# Nanobody mutations against PTS lactose/cellobiose transporter subunit IIA

The target was a bacterial PTS lactose/cellobiose transporter subunit IIA, with this sequence: MFADEELVMELLVNAGQARSDAMEAIRCAGQKDWQGATQLMASSESACLQAHKIQTALISQDEGCGKIKVNLILIHAQDHLMNAILCQDLAREIISLRKELHA

The starting nanobody, numbered sequentially along its chain, was: QVQLQESGGGLVQAGSSLRLACAATGSTSSINIMGWYRQAPGKQRGMVAIIDDDGKTYYADSVKGRFTISRDNAKNTVYLQMNSLKPEDTATYYCHAVTLERRPGGYPPSHYWGQGTQVTVSS

A model of the two together, with the target as the first chain:
Amino acid sequence: MFADEELVMELLVNAGQARSDAMEAIRCAGQKDWQGATQLMASSESACLQAHKIQTALISQDEGCGKIKVNLILIHAQDHLMNAILCQDLAREIISLRKELHA
Amino acid sequence: QVQLQESGGGLVQAGSSLRLACAATGSTSSINIMGWYRQAPGKQRGMVAIIDDDGKTYYADSVKGRFTISRDNAKNTVYLQMNSLKPEDTATYYCHAVTLERRPGGYPPSHYWGQGTQVTVSS
């Protein structure tokens, strides 16, 4: 069976939002806008959690036995989610470093 | 830790209805997804229905239109309304919960299972 195209696009959109918000949080920290950085990281986490709920639902429907047919757009959505996660992890470290530099 | 307790199984005739309930206790604030799986003798366990904490639902094709999953987040309880039951619905039904907690590298899921409740549908 095929993954719902709308669901895969929702995964991709949330992954993109998570990455974008984490990058903007870094920019806010560079301007000493600590409240803005905190709010953007919280927004990034919310989008990332939504993407993971979708991924978990797809894995549940696949049942570990390939019931979900994989296509390139699904793989692309996974790539964006993994990039967003890495970006979040690095953004937290960069924001922490900038706080220490401006303390 | 999350503990799950199913109830509502039984023996019914084809065409009948049953309502399963699953109550979650323990560290329930971290539960993001709950659902029902079933396993018939000699078969692998398969997904029946799942629901997330926003109320979004997913169903196996074999139960669409007949089964309805719902969730009471205040009581951490999930329900499966099973209508128009068929003999092929005969199985042990397991409640399942997934917690998603942020770790470096993502949201690794933690899975919790109930003991199961038997549903038997006779001709």

All structures and mutational effects were obtained by computation, and none were measured in an experiment.

1. The first candidate mutated tyrosine 107 to threonine in CDR3, and predicted binding was reduced. Tyr107 had hydrogen-bonded to the side chain and backbone of target Glu45 while lying against Cys48, Leu49 and His52. The candidate could not be placed reliably, perhaps because threonine was too short to reach this helical surface.

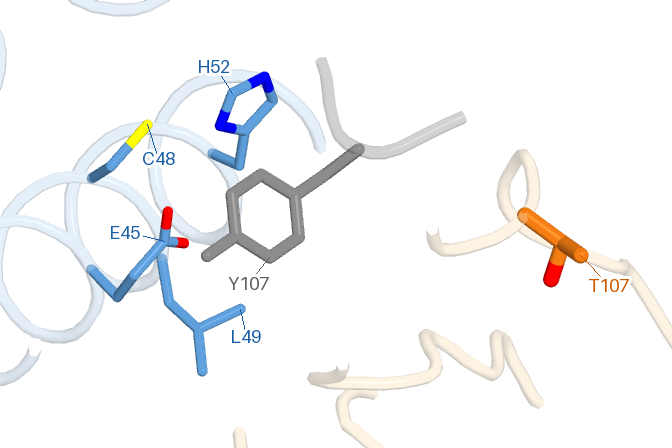
Tyrosine 107 to threonine, overlaid on the parent pose near target Glu45, Cys48, Leu49 and His52, with the old side chain gray, the new one orange and the target blue. Dashes in these pictures mark polar contacts in a single prediction; the discussion ignores those that don't recur across predictions.

2. Mutating leucine 100 to proline and tyrosine 107 to phenylalanine, both in CDR3, reduced predicted binding. Leu100 had rested on target Leu49, His52 and Lys53. Proline restricts the backbone, and phenylalanine lacks the hydroxyl that could bond to target Glu45, so either might explain why no dependable pose emerged.

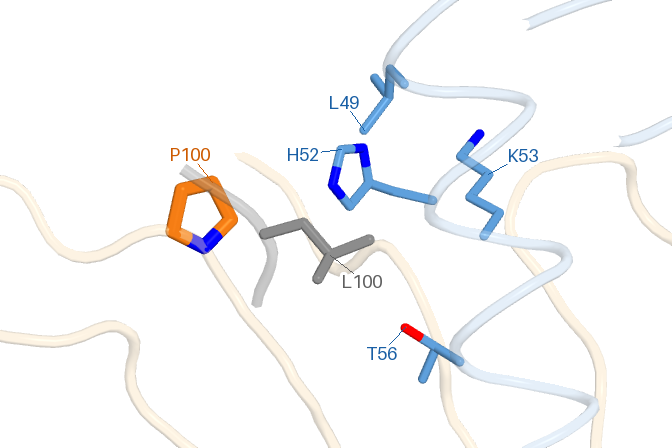
Leucine 100 to proline, overlaid on the parent pose near target Leu49, His52, Lys53 and Thr56.

3. This candidate combined aspartate 52 to tyrosine, aspartate 53 to alanine and tyrosine 58 to histidine in CDR2 with proline 104 to threonine in CDR3. Predicted binding was reduced, and the pose was uncertain. The nanobody's Asp53 had formed a salt bridge with target Lys53, and Tyr58 had covered target Leu7, Ala57 and Gln61. Those were the likelier losses, since Asp52 and Pro104 had made little contact.

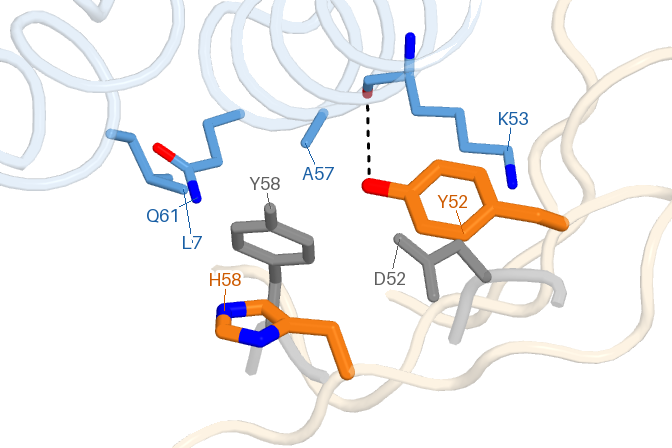
Tyrosine 58 to histidine and aspartate 52 to tyrosine, with target Leu7, Lys53, Ala57 and Gln61.

4. With leucine 100 to tyrosine alone, predicted binding improved. The ring kept the packing on target Leu49 and His52, while new hydrogen bonds reached Thr56 and the His52 backbone. These polar contacts probably outweighed small losses elsewhere, such as that between the nanobody's Val98 and target Thr56. This candidate became the parent sequence.

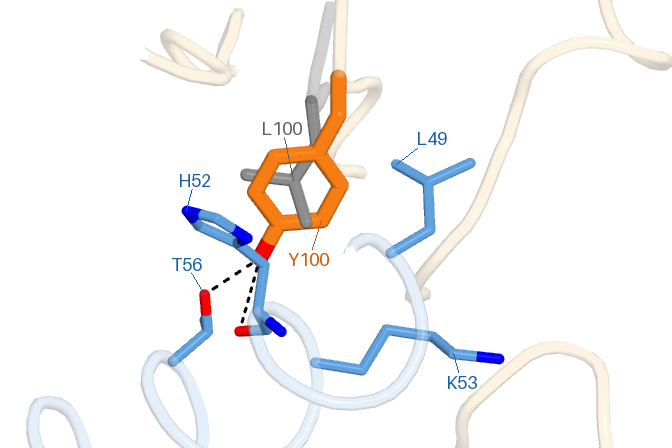
Leucine 100 to tyrosine, with target Leu49, His52, Lys53 and Thr56.

5. Isoleucine 33 to phenylalanine in CDR1, paired with proline 109 to glutamate in CDR3, improved predicted binding. Phe33 retained isoleucine's contacts with target Lys53 and Thr56 and extended to Ala57. Glu109 hydrogen-bonded to target His52 and Thr56, where proline had made no lasting contact, although Tyr100 lost its bond to the His52 backbone. Either mutation could have supplied the gain, and both were carried forward.

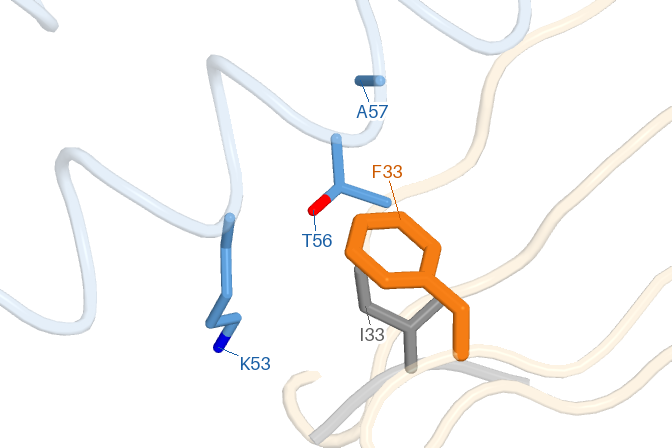
Isoleucine 33 to phenylalanine, with target Lys53, Thr56 and Ala57.

6. Next came lysine 56 to arginine in CDR2 and valine 98 to isoleucine in CDR3, and predicted binding was improved. Arg56 preserved lysine's salt bridge to target Glu10, while the longer Ile98 just grazed target Thr56. Arginine's broad guanidinium group suits a carboxylate, but the contacts changed too little to explain the gain. Both joined the parent sequence.

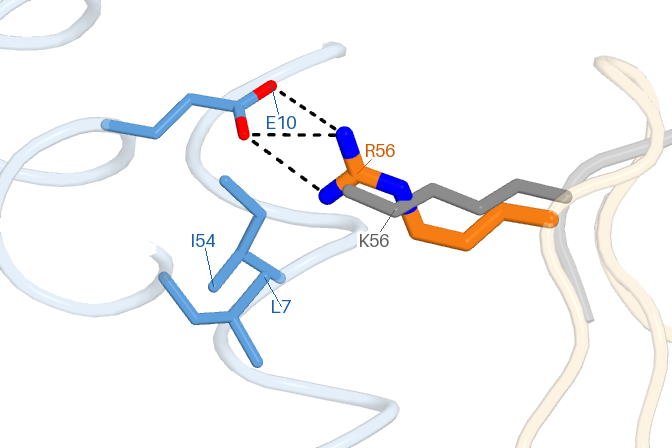
Lysine 56 to arginine, with target Leu7, Glu10 and Ile54.

7. Glycine 105 to glutamine, in CDR3, reduced predicted binding. The glycine backbone had hydrogen-bonded to target Asp89, which glutamine only brushed. Nearby, the nanobody's Arg102 lost its salt bridge to Asp89 and its hydrogen bond to target Gln88, suggesting that this particular side chain had disturbed the loop.

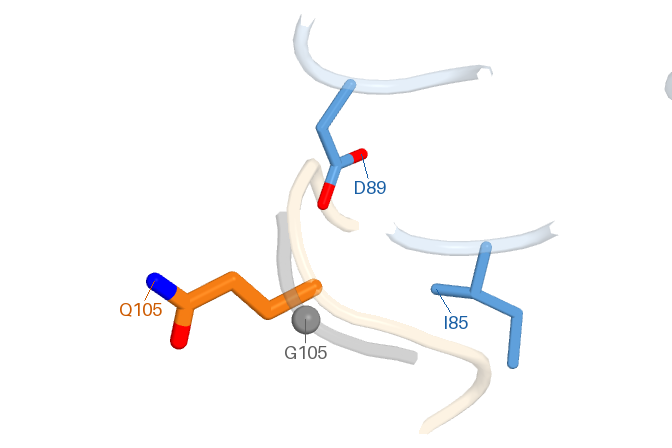
Glycine 105 to glutamine, with target Ile85 and Asp89.

8. When tyrosine 58 to serine was combined with proline 104 to serine, predicted binding was greatly reduced. Ser58 hydrogen-bonded to target Gln61 and Ser104 to target Asp89, but the tyrosine's packing on target Leu7 and Ala57 was gone, as was a backbone bond from framework Met47 to target Glu63. Small, presumably exposed polar contacts seemed a poor exchange for a ring covering nonpolar surface.

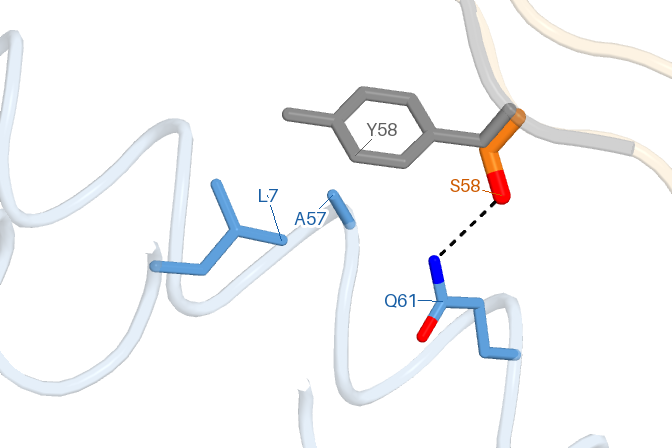
Tyrosine 58 to serine, with target Leu7, Ala57 and Gln61.

9. The candidate carrying aspartate 52 to valine, aspartate 53 to tyrosine, tyrosine 100 to phenylalanine and tyrosine 107 to phenylalanine showed sharply reduced predicted binding. No reliable pose was found. It removed CDR2 acids that had met target Lys53, along with the CDR3 hydroxyls that could bond to target Thr56 and the Leu49 backbone. The individual costs could not be separated.

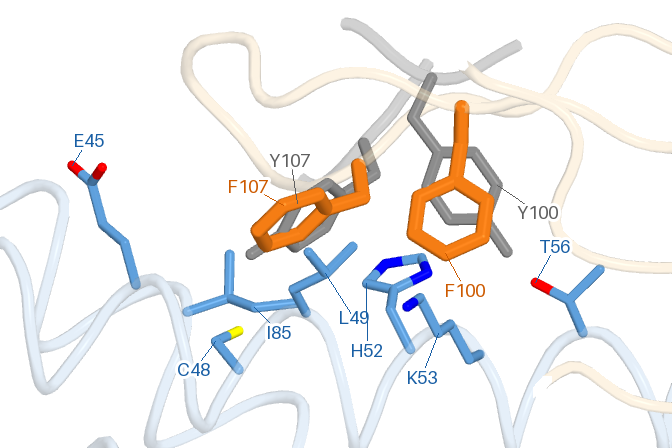
Tyrosine 107 to phenylalanine and tyrosine 100 to phenylalanine, with target residues including Leu49, His52 and Thr56.

10. On mutating arginine 56 to leucine, predicted binding was reduced. The salt bridge to target Glu10 disappeared, and leucine found no stable contact in its place. Since lysine and arginine had both made that bridge, the position appeared to need a long, positively charged side chain.

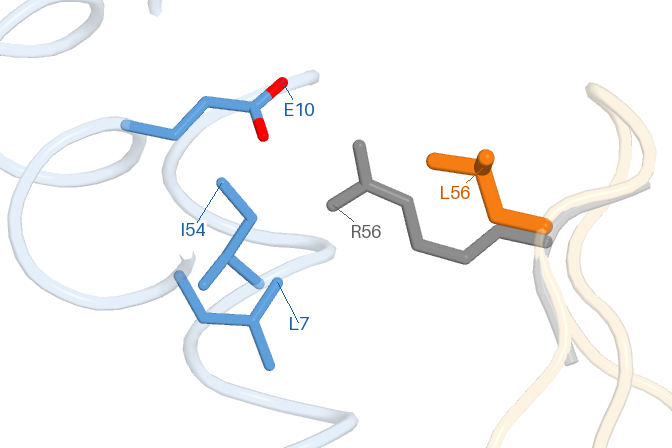
Arginine 56 to leucine, with target Leu7, Glu10 and Ile54.

11. Aspartate 52 to phenylalanine, isoleucine 98 to lysine, tyrosine 100 to aspartate and arginine 102 to threonine together reduced predicted binding severely. The complex could not be modelled with confidence. Arg102 had engaged target Gln88, Asp89 and the Ile85 backbone, a network that threonine could hardly span. Exchanging Tyr100 for a short acid beside target Leu49 may have added to the damage.

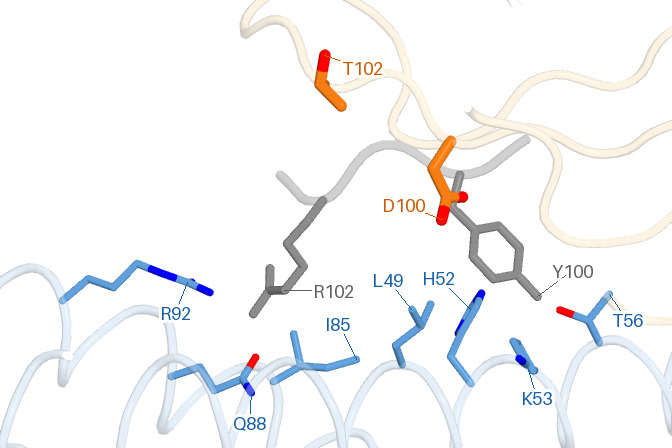
Tyrosine 100 to aspartate and arginine 102 to threonine, overlaid on the parent pose near target residues including Leu49, His52, Ile85 and Gln88.

12. For phenylalanine 33 to leucine with proline 104 to lysine, predicted binding was much reduced. Leu33 still met target Lys53 and Thr56 but no longer reached Ala57. Lys104 lay against target Asp89 and gained a salt bridge to Glu93, while Tyr107 lost its bond to the target Leu49 backbone. Shifting framework contacts suggested that the nanobody had settled differently, at a cost the new charge pair did not repay.

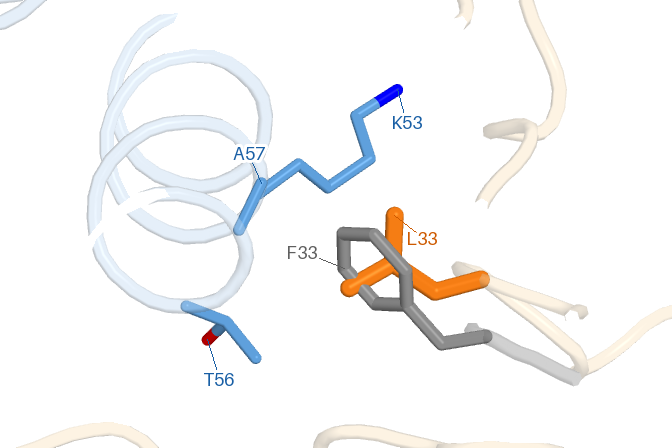
Phenylalanine 33 to leucine, with target Lys53, Thr56 and Ala57.

13. A lone CDR3 mutation, arginine 103 to tryptophan, reduced predicted binding. Arg103 had only skimmed target Asp89, and tryptophan made no persistent contact. The harm was probably indirect, with the bulky ring unsettling the loop, because neighboring Arg102 lost its bonds to target Gln88 and Asp89.

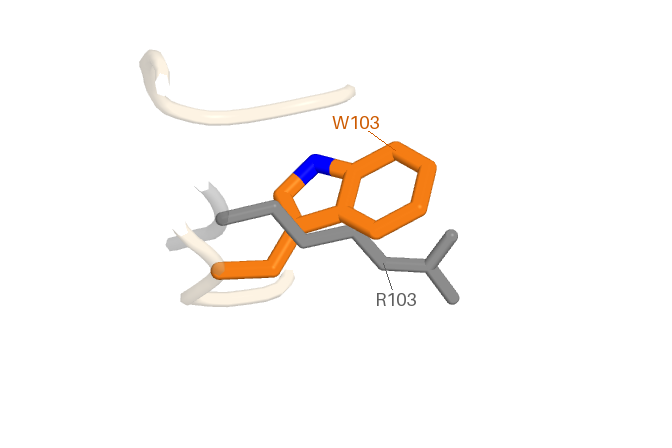
Arginine 103 to tryptophan, with no target residue close enough to be drawn.

14. Threonine 99 to valine, tyrosine 100 to leucine, arginine 103 to valine and proline 108 to glutamate were combined in CDR3, and predicted binding improved. The contacts offered little explanation. Leu100 touched only target His52, the other new residues stayed clear of the target, and Arg56 gained packing on target Leu7. Tyrosine's earlier advantage may have depended on context, since Glu109 now also bonded to target Thr56. All four entered the parent sequence.

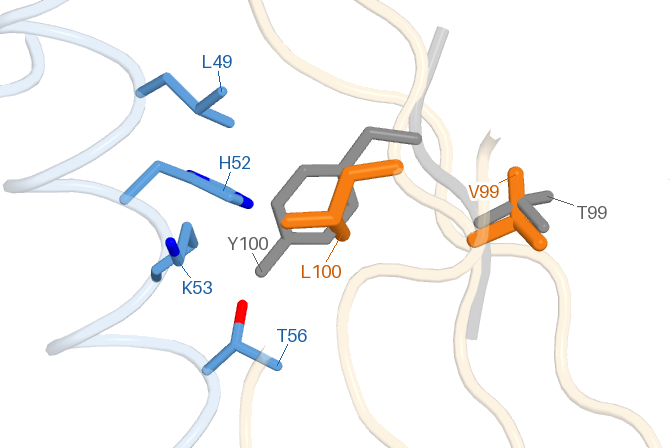
Tyrosine 100 to leucine and threonine 99 to valine, with target Leu49, His52, Lys53 and Thr56.

15. Pairing aspartate 53 to leucine with glycine 105 to histidine left predicted binding strongly reduced. His105 kept the backbone hydrogen bond to target Asp89, whereas Leu53 gave up the salt bridge to target Lys53 and made nothing lasting in return. The lost charge pair was the more visible cause, although a cost from histidine could not be excluded.

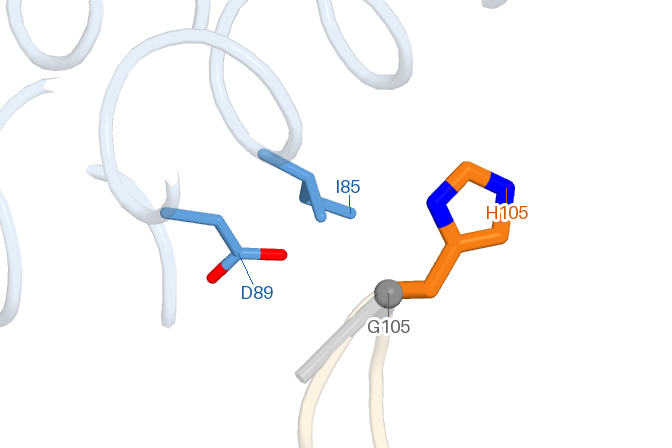
Glycine 105 to histidine, with target Ile85 and Asp89.

16. After tyrosine 107 to glutamine, predicted binding was essentially unchanged. Gln107 still lay against target His52 and Ile85 but let go of Cys48 and Leu49. Added packing by Ile98 and Leu100 around target Thr56 may have offset this, along with lost hydrogen bonds from Asp54 and Glu109. A ring was thus dispensable in this background, but the parent sequence kept its tyrosine.

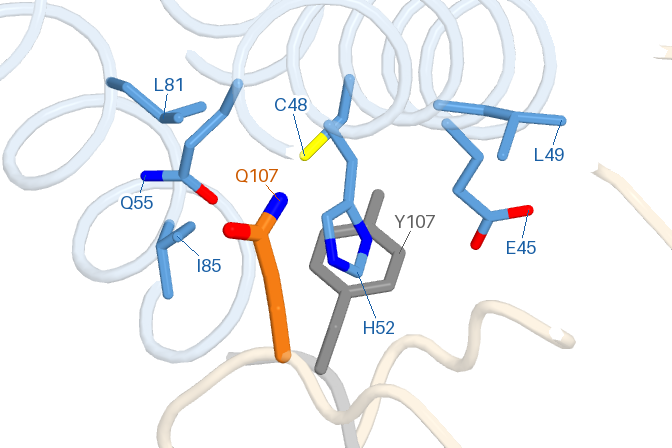
Tyrosine 107 to glutamine, with target residues including Cys48, Leu49, His52 and Ile85.

17. Tyrosine 58 to arginine, arginine 102 to lysine, proline 104 to threonine and tyrosine 107 to leucine gave a large reduction in predicted binding. No trustworthy pose remained. Arg58 brought charge to a position that had covered target Leu7 and Ala57, and Leu107 had no side-chain donor for the target Leu49 backbone. Lys102 kept the charge but offered fewer hydrogen-bonding directions than arginine. Any of these might have contributed.

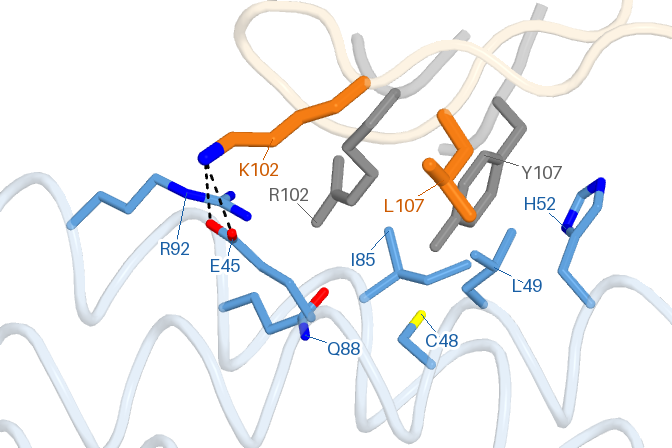
Tyrosine 107 to leucine and arginine 102 to lysine, with target residues including Leu49, His52, Ile85 and Gln88.

The best design was candidate 14, with a confidently modelled interface and greatly improved predicted binding over the start. It had acquired Phe33, Arg56, Ile98, Val99, Val103, Glu108 and Glu109, while position 100 had returned to leucine.

Its sequence was: QVQLQESGGGLVQAGSSLRLACAATGSTSSINFMGWYRQAPGKQRGMVAIIDDDGRTYYADSVKGRFTISRDNAKNTVYLQMNSLKPEDTATYYCHAIVLERVPGGYEESHYWGQGTQVTVSS

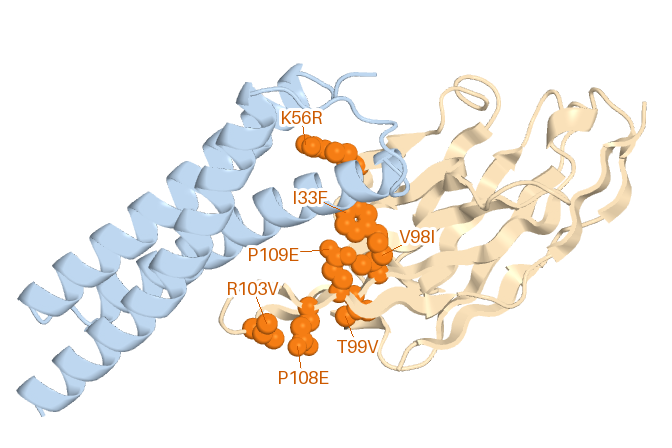
The final complex, with the target pale blue, the nanobody pale orange and side chains that differ from the start as orange spheres.

The predictions favored nonpolar packing along the target's helical face, flanked by complementary charges. That meant aromatic rings at nanobody positions 33 and 58, covering target Lys53, Thr56, Ala57 and Leu7. The charges were acids at nanobody positions 53 and 54 for target Lys53, a long base at 56 for target Glu10, and arginine at 102 for target Gln88 and Asp89, despite the like charge of target Arg92 nearby. Framework Met47, never mutated, lay against target Ser60, Gln61 and Glu63.

Around target His52, the predictions accepted leucine or tyrosine at nanobody position 100 and a long polar residue, tyrosine or glutamine, at 107, with Glu109 bonding to target Thr56. They disfavored threonine at 107, loss of the charge at 56, and tryptophan at 103 or glutamine at 105, both of which loosened Arg102. Every candidate that replaced the nanobody's Asp53, Tyr58, Arg102 or Pro104 also had reduced predicted binding, though always alongside other mutations, so these residues are best preserved until tested singly.